# Substitutions in a minibinder against a ComEA family DNA-binding protein

The target is a ComEA family DNA-binding protein from Bacillota.

Target sequence: MKSRRYPMKPVLLFFLLFLGSCMIESYPQEKTIIRVTVKGNLNNPGTFELQPYAKISDLLKYLKLSDTSDLSALNPNIVLKDGDILIIEGKEALAKLSINTSDLETLATLPGIGPTLAQRIIDYRNKNGLFQRIEEIMEVKGIKTTLFEKVKDYIRI

Starting minibinder: SRERERRERVERAARRFRRALRAAGDRETLAFLDEAMEIGLSFRSLEILMQAPKDDIKPGYREPYEDFMRALRQ

Here is the predicted structure of the unmutated complex.
Amino acid sequence: MKSRRYPMKPVLLFFLLFLGSCMIESYPQEKTIIRVTVKGNLNNPGTFELQPYAKISDLLKYLKLSDTSDLSALNPNIVLKDGDILIIEGKEALAKLSINTSDLETLATLPGIGPTLAQRIIDYRNKNGLFQRIEEIMEVKGIKTTLFEKVKDYIRI
Amino acid sequence: SRERERRERVERAARRFRRALRAAGDRETLAFLDEAMEIGLSFRSLEILMQAPKDDIKPGYREPYEDFMRALRQ
Repeated sequence: MKSRRYPMKPVLLFFLLFLGSCMIESYPQEKTIIRVTVKGNLNNPGTFELQPYAKISDLLKYLKLSDTSDLSALNPNIVLKDGDILIIEGKEALAKLSINTSDLETLATLPGIGPTLAQRIIDYRNKNGLFQRIEEIMEVKGIKTTLFEKVKDYIRI
Repeated sequence: SRERERRERVERAARRFRRALRAAGDRETLAFLDEAMEIGLSFRSLEILMQAPKDDIKPGYREPYEDFMRALRQ
């Protein structure tokens, strides 16, 4: 196969004519839908077909959202394009740790809580019974109002 | 409290909007509203979900719709 690749030229020309025909067909009359892929925090991720120039607000009507879905970062007036990918964010849920059931290593991930304080939390609940309210964590030696304010959004009973 | 008052305003506006949708016979939008209210979205996310172009809002429920959207923003 050392001959000129002449067959490539006809194939290339054929592709160009074929692509040109598709472009004509797609430009005014063939572009009747766009395809947008949706991923993230929703119950029906996948590819959705929309009218050209559809907005995010139009797409949202097809989505099965949950109470963990967060749309607050979306601008509903954005015009979608064919091949766009939309990510549905989850609510910024603070990972809440049970102060009654979390182990030492997990408690030590809390802001301002090291291994020493984490052990004191465990010792307190073992000696005095389970916490009844999150504010009771301030009964633990070394945990006062300032530290409680740092952790209160990350804990539960 | 302020949060409870906001929730009460939203619920009142939703009831008015629902009545207007029912009176206009717009069963599709009514079903969508009912489903959206059941999800448990934040009011900001619910506002974004419920946005519609002005031309898509029928005169029979335009004012209740706008009141509902206003309640979500406040």

Every structure and binding outcome described here is computed, not measured.

## Trial 1

With p.Phe32Tyr and p.Leu49Arg, predicted affinity decreases sharply. In the starting binder, Phe32 (helix 2) rests against target Lys61, and Leu49 (helix 3) against target Leu60 and Leu65. The variant cannot be placed reliably. A charge among leucines is a plausible cause, but the two substitutions are not separated.

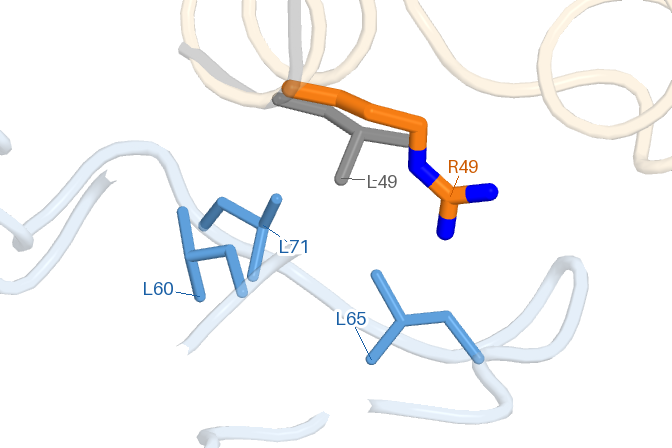
Binder p.Leu49Arg overlaid on the earlier pose near target Leu60, Leu65 and Leu71, with the old side chain gray, the new one orange and target residues blue. These views use one predicted model apiece and draw its polar contacts as dashes; the discussion ignores those that don't recur across predictions.

## Trial 2

Combining p.Ser42Thr, p.Ser45Asp and p.Leu49Tyr weakens the modelled interaction. Binder Ser45, in helix 3, hydrogen-bonds to target Asp70 and the Leu71 backbone; aspartate keeps the backbone bond but puts negative charge beside Asp70, a likely penalty. Tyr49 adds contacts with target Leu71 and the Leu63 backbone, while loop residue 42 loses its faint contact with target Lys91. The pose shifts, and binder Gly40, Leu41 and Arg44 lose contacts.

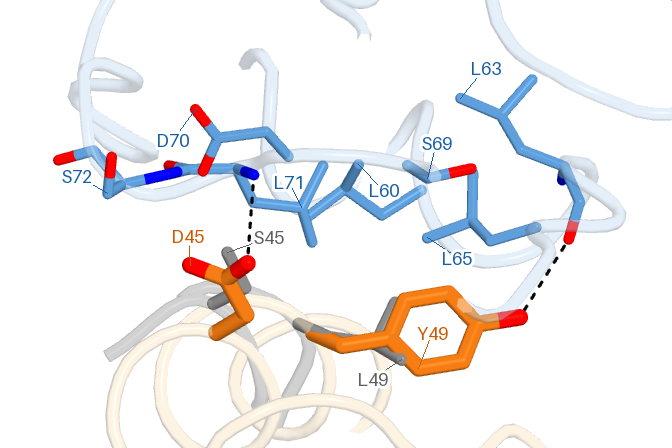
Binder p.Leu49Tyr and p.Ser45Asp with target Leu60, Leu65, Asp70 and Leu71.

## Trial 3

Alone, p.Ser45Thr is predicted to be strongly deleterious. Threonine retains the hydroxyl that serine offers target Asp70 and adds only a methyl group, yet no dependable pose emerges. There are no new contacts to explain the loss.

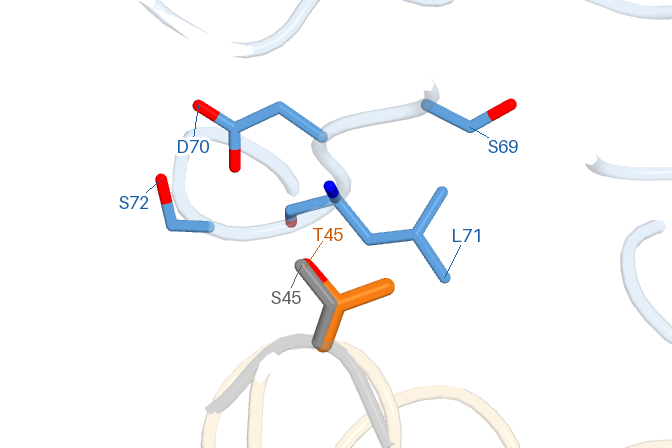
Binder p.Ser45Thr overlaid on the earlier pose near target Asp70, Leu71 and Ser72.

## Trial 4

The modelled interaction gets much weaker with p.Ile48Met. Binder Ile48, in helix 3, lies against target Leu71, Ser72 and Pro76. The methionine variant's placement is uncertain; a compact, branched side chain may suit this surface better than a long, flexible one.

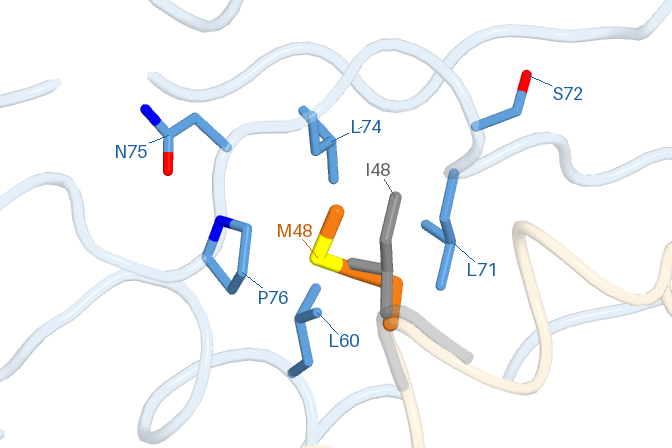
Binder p.Ile48Met with target Leu71, Ser72 and Pro76.

## Trial 5

Predicted affinity increases with p.Gln51Leu. Both side chains at this helix 3 position touch target Pro76, and leucine may be a better partner for its nonpolar ring. However, the backbone hydrogen bond from residue 51 to target Lys61 disappears and binder Ile48 leaves Pro76, so the contacts do not fully explain the gain. This becomes the best design so far.

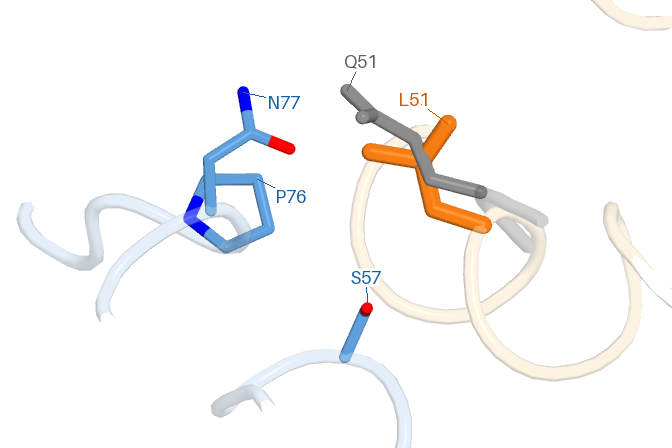
Binder p.Gln51Leu with target Ser57, Pro76 and Asn77.

## Trial 6

The pair p.Glu35Ser and p.Ala52Lys greatly decreases predicted affinity. Binder Glu35 (helix 2) grazes target Lys64, and Ala52 (helix 3) sits against target Lys61; neither replacement holds a contact. A long, positive side chain may be unwelcome near Lys61, though either substitution could be responsible.

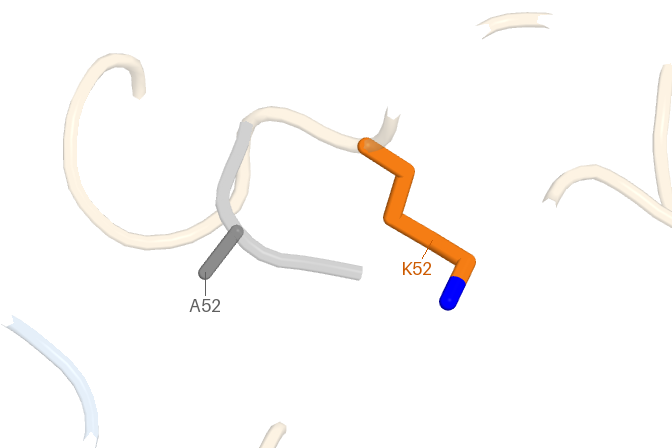
Binder p.Ala52Lys, with the old binder overlaid on the new pose and no target residue near enough to draw.

## Trial 7

Together, p.Ile39Thr, p.Leu49Tyr and p.Ala52Gly are predicted to be highly deleterious. Binder Ile39, in helix 2, covers target Leu65 and Ser66, and threonine offers less nonpolar surface for that role. With no trustworthy pose and positions 49 and 52 also changed, the cause remains open.

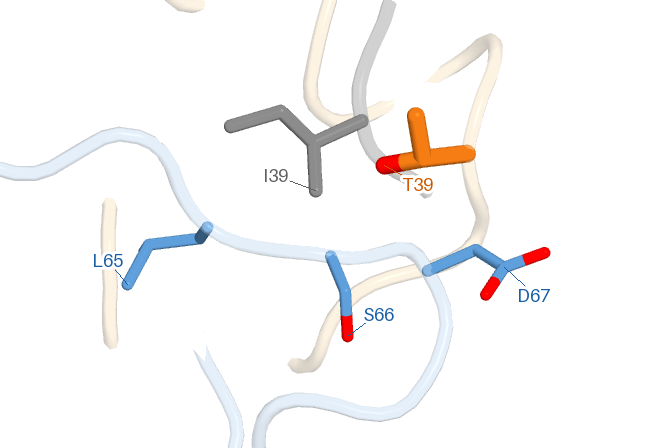
Binder p.Ile39Thr with target Leu65, Ser66 and Asp67.

## Trial 8

On its own, p.Ala52Gly makes the modelled interaction weaker. Without the methyl group that meets target Lys61, residue 52 only brushes target Ser57, Leu60 and Lys61. A new salt bridge between binder Glu35 and target Lys64 apparently does not compensate.

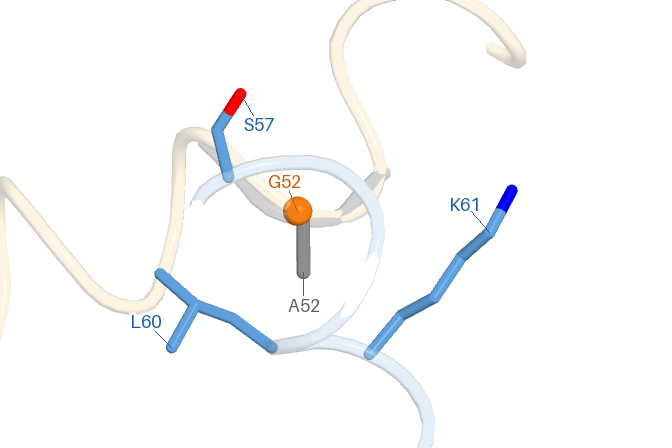
Binder p.Ala52Gly near target Ser57, Leu60 and Lys61, with the old binder overlaid on the new pose.

## Trial 9

Predicted affinity decreases with p.Ile39His. Histidine keeps isoleucine's contacts with target Leu65 and Ser66 and adds hydrogen bonds to the Leu65 backbone and Asp67. Elsewhere, binder Leu49 trades target Leu60 for Leu71, and binder Leu41 leaves target Ser69. The added bonds may not repay the disturbed packing.

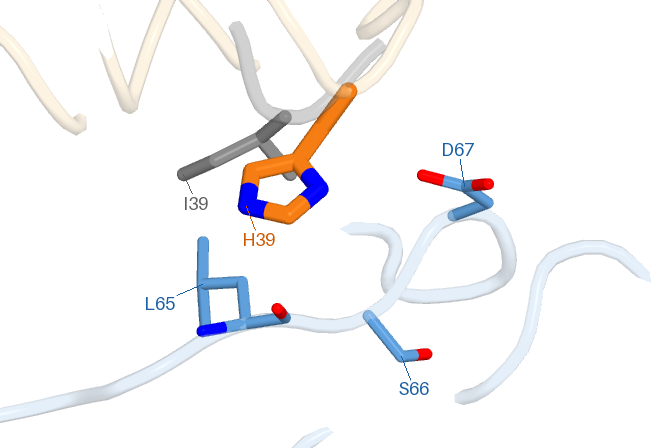
Binder p.Ile39His with target Leu65, Ser66 and Asp67.

## Trial 10

With p.Ser45Thr, p.Leu49Tyr and p.Ala52Gly, the modelled interaction gets stronger. Thr45 preserves serine's hydrogen bonds, and Gly52 again makes only glancing contact. Tyr49 covers target Leu60 and Leu65 as leucine did, and also hydrogen-bonds to the Leu63 backbone. Binder Glu35 pairs with target Lys64, and binder Lys54 bonds to target Ser57.

The Thr45 and Gly52 substitutions were each unfavorable alone, so context matters. Perhaps glycine makes room for a fit that suits tyrosine, but no substitution is isolated as the cause. All three carry forward.

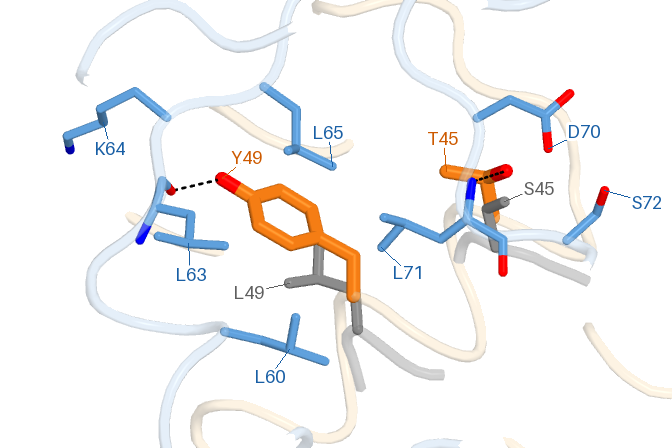
Binder p.Ser45Thr and p.Leu49Tyr with target Leu60, Leu63, Leu65, Asp70 and Leu71.

## Trial 11

The reversion p.Leu51Gln is predicted to be roughly neutral. Glutamine still touches target Pro76, while binder Ile48 regains Pro76 and Tyr49 reaches target Leu71. Leucine's earlier advantage seems to depend on its surroundings. The best design so far keeps Leu51.

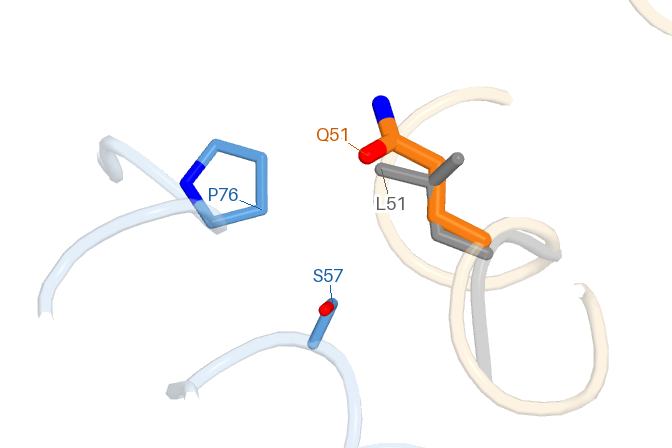
Binder p.Leu51Gln with target Ser57 and Pro76.

## Trial 12

Introducing p.Glu35His and p.Thr45Ser is predicted to be beneficial. His35 exchanges the salt bridge to target Lys64 for packing against it and a hydrogen bond to the Leu65 backbone. Ser45 keeps threonine's bonds and adds one to the target Ser72 backbone. Binder Tyr49 also gains target Leu71 and a bond to the Leu65 backbone. Closer pairing with the target's exposed loop backbone may underlie the improvement, and both substitutions are kept.

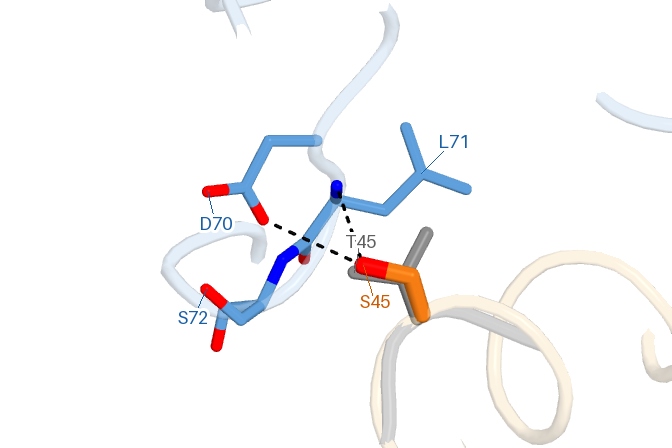
Binder p.Thr45Ser near target Asp70, Leu71 and Ser72, with the old binder overlaid on the new pose.

## Trial 13

Predicted affinity falls steeply with p.Lys54Pro. Binder Lys54, in helix 3, hydrogen-bonds to target Ser57 and forms a salt bridge with Asp58. Proline does neither, and binder His35 stops packing against target Lys64. Lacking a backbone amide hydrogen, proline may distort the helix.

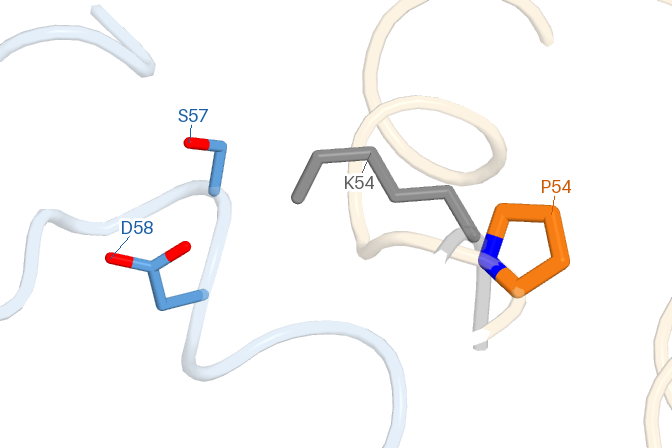
Binder p.Lys54Pro with target Ser57 and Asp58.

## Trial 14

The modelled interaction weakens greatly with p.Phe32Tyr and p.His35Gln. Binder Phe32 touches target Leu60 and Lys61, whereas tyrosine keeps only Lys61. Gln35 loses histidine's hold on target Lys64 and Leu65, and binder Tyr49 loses its bond to the Leu65 backbone. Either substitution could have loosened this region.

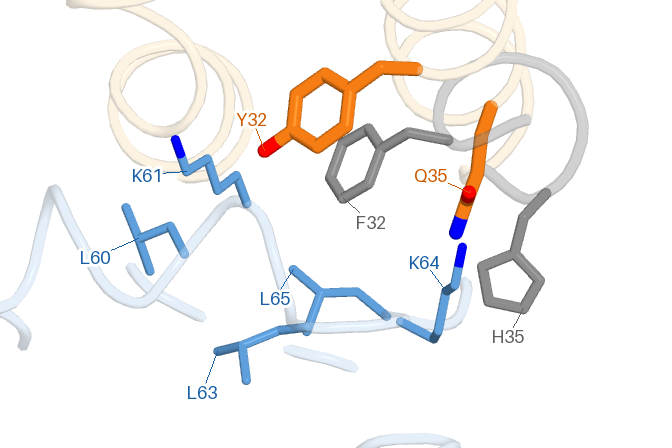
Binder p.Phe32Tyr and p.His35Gln with target Leu60, Lys61, Lys64 and Leu65.

## Trial 15

The substitution p.Ser45Asn is predicted to be strongly deleterious. Asparagine reproduces serine's hydrogen bonds to target Asp70, Leu71 and Ser72, but binder Leu41 and Arg44 lose target Ser69 and Ser72, respectively. The larger side chain may push its neighbors off the loop.

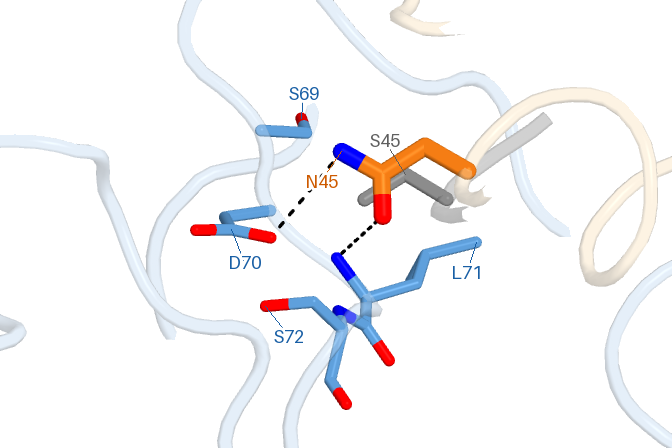
Binder p.Ser45Asn with target Ser69, Asp70, Leu71 and Ser72.

## Trial 16

With p.Arg16Ala, p.Ser45Glu and p.Gly52Ala, predicted affinity decreases greatly. Binder position 16, in helix 1, has no lasting target contact before or after. Ala52 settles against target Leu60 and Lys61. Glu45 forms a salt bridge with target Lys91 but brings like charge near Asp70, while binder His35, Leu41 and Ile48 lose some packing. Repulsion and crowding at position 45 would fit trials 2 and 15, though glutamate is not tested alone.

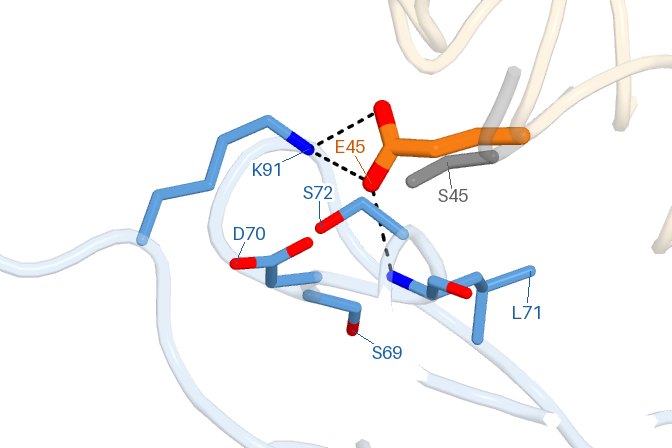
Binder p.Ser45Glu with target Asp70, Leu71, Ser72 and Lys91.

## Trial 17

The modelled interaction becomes far weaker with p.Gly52Glu. Despite its complementary charge, glutamate only skims target Lys61, and glycine's light contacts with target Ser57 and Leu60 vanish. Binder His35 and Tyr49 both lose their bonds to the target Leu65 backbone. As with lysine in trial 6, there may be too little room for a long side chain.

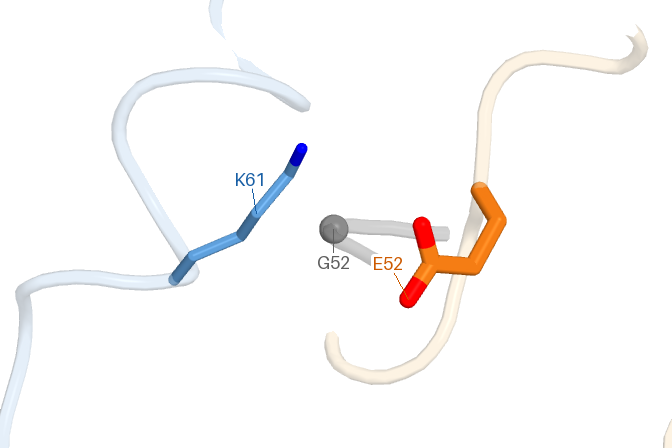
Binder p.Gly52Glu near target Lys61, with the old binder overlaid on the new pose.

## Trial 18

Predicted affinity is essentially unchanged by p.Lys54Ala, although alanine gives up the interactions with target Ser57 and Asp58. These therefore seem dispensable, which suggests that proline's penalty in trial 13 comes from its effect on the backbone. The best design so far retains Lys54.

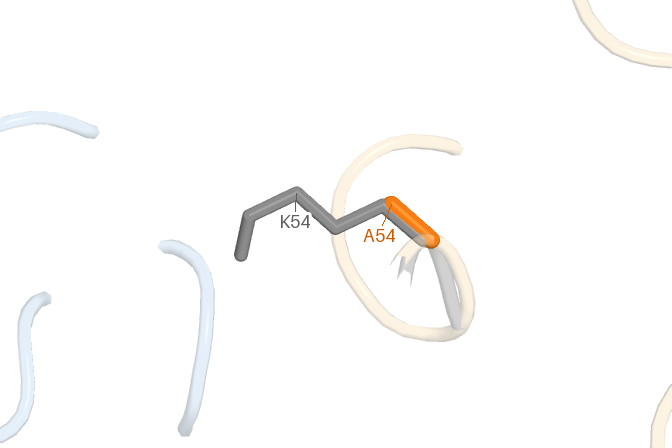
Binder p.Lys54Ala, with the old binder overlaid on the new pose and no target residue near enough to draw.

## The best design and what the target wants

The overall best design comes from trial 12 and differs from the start by p.Glu35His, p.Leu49Tyr, p.Gln51Leu and p.Ala52Gly. Its interface is modelled confidently, and its predicted binding is far stronger than that of the starting design.

Final minibinder: SRERERRERVERAARRFRRALRAAGDRETLAFLDHAMEIGLSFRSLEIYMLGPKDDIKPGYREPYEDFMRALRQ

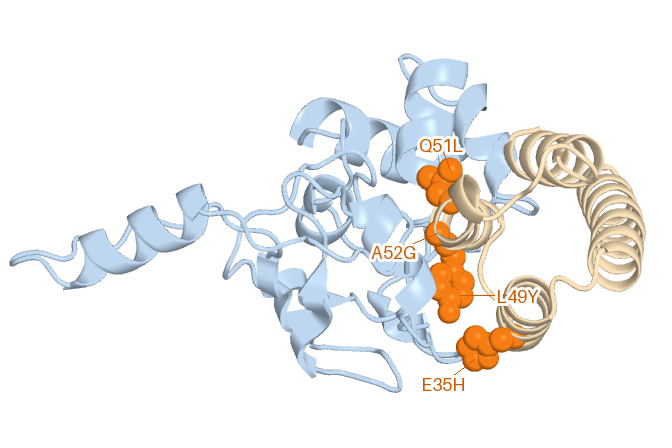
The final complex, with the target pale blue, the binder pale orange and side chains that differ from the start as orange spheres.

The predictions favor nonpolar cover for target Leu60, Leu65 and Leu71, supplied by binder Phe32, Ile39, Ile48 and Tyr49. They also favor hydrogen bonds to the target's loop backbone from binder His35, Ser45 and Tyr49, though His35 and Tyr49 are only introduced alongside other substitutions. Position 45, beside target Asp70, does best with a small hydroxyl side chain: serine, or threonine in some contexts. Position 52 should stay small, with glycine favored only in combination. Leucine at position 51 suits target Pro76, but glutamine serves about as well in a later background.

The predictions argue against larger or acidic residues at binder position 45, long charged ones at 52, histidine at 39, methionine at 48 and proline at 54. Arginine at 49, threonine at 39 and tyrosine at 32 appear only in unfavorable combinations. Extra hydrogen bonds or salt bridges do not seem worth the loss of surrounding packing.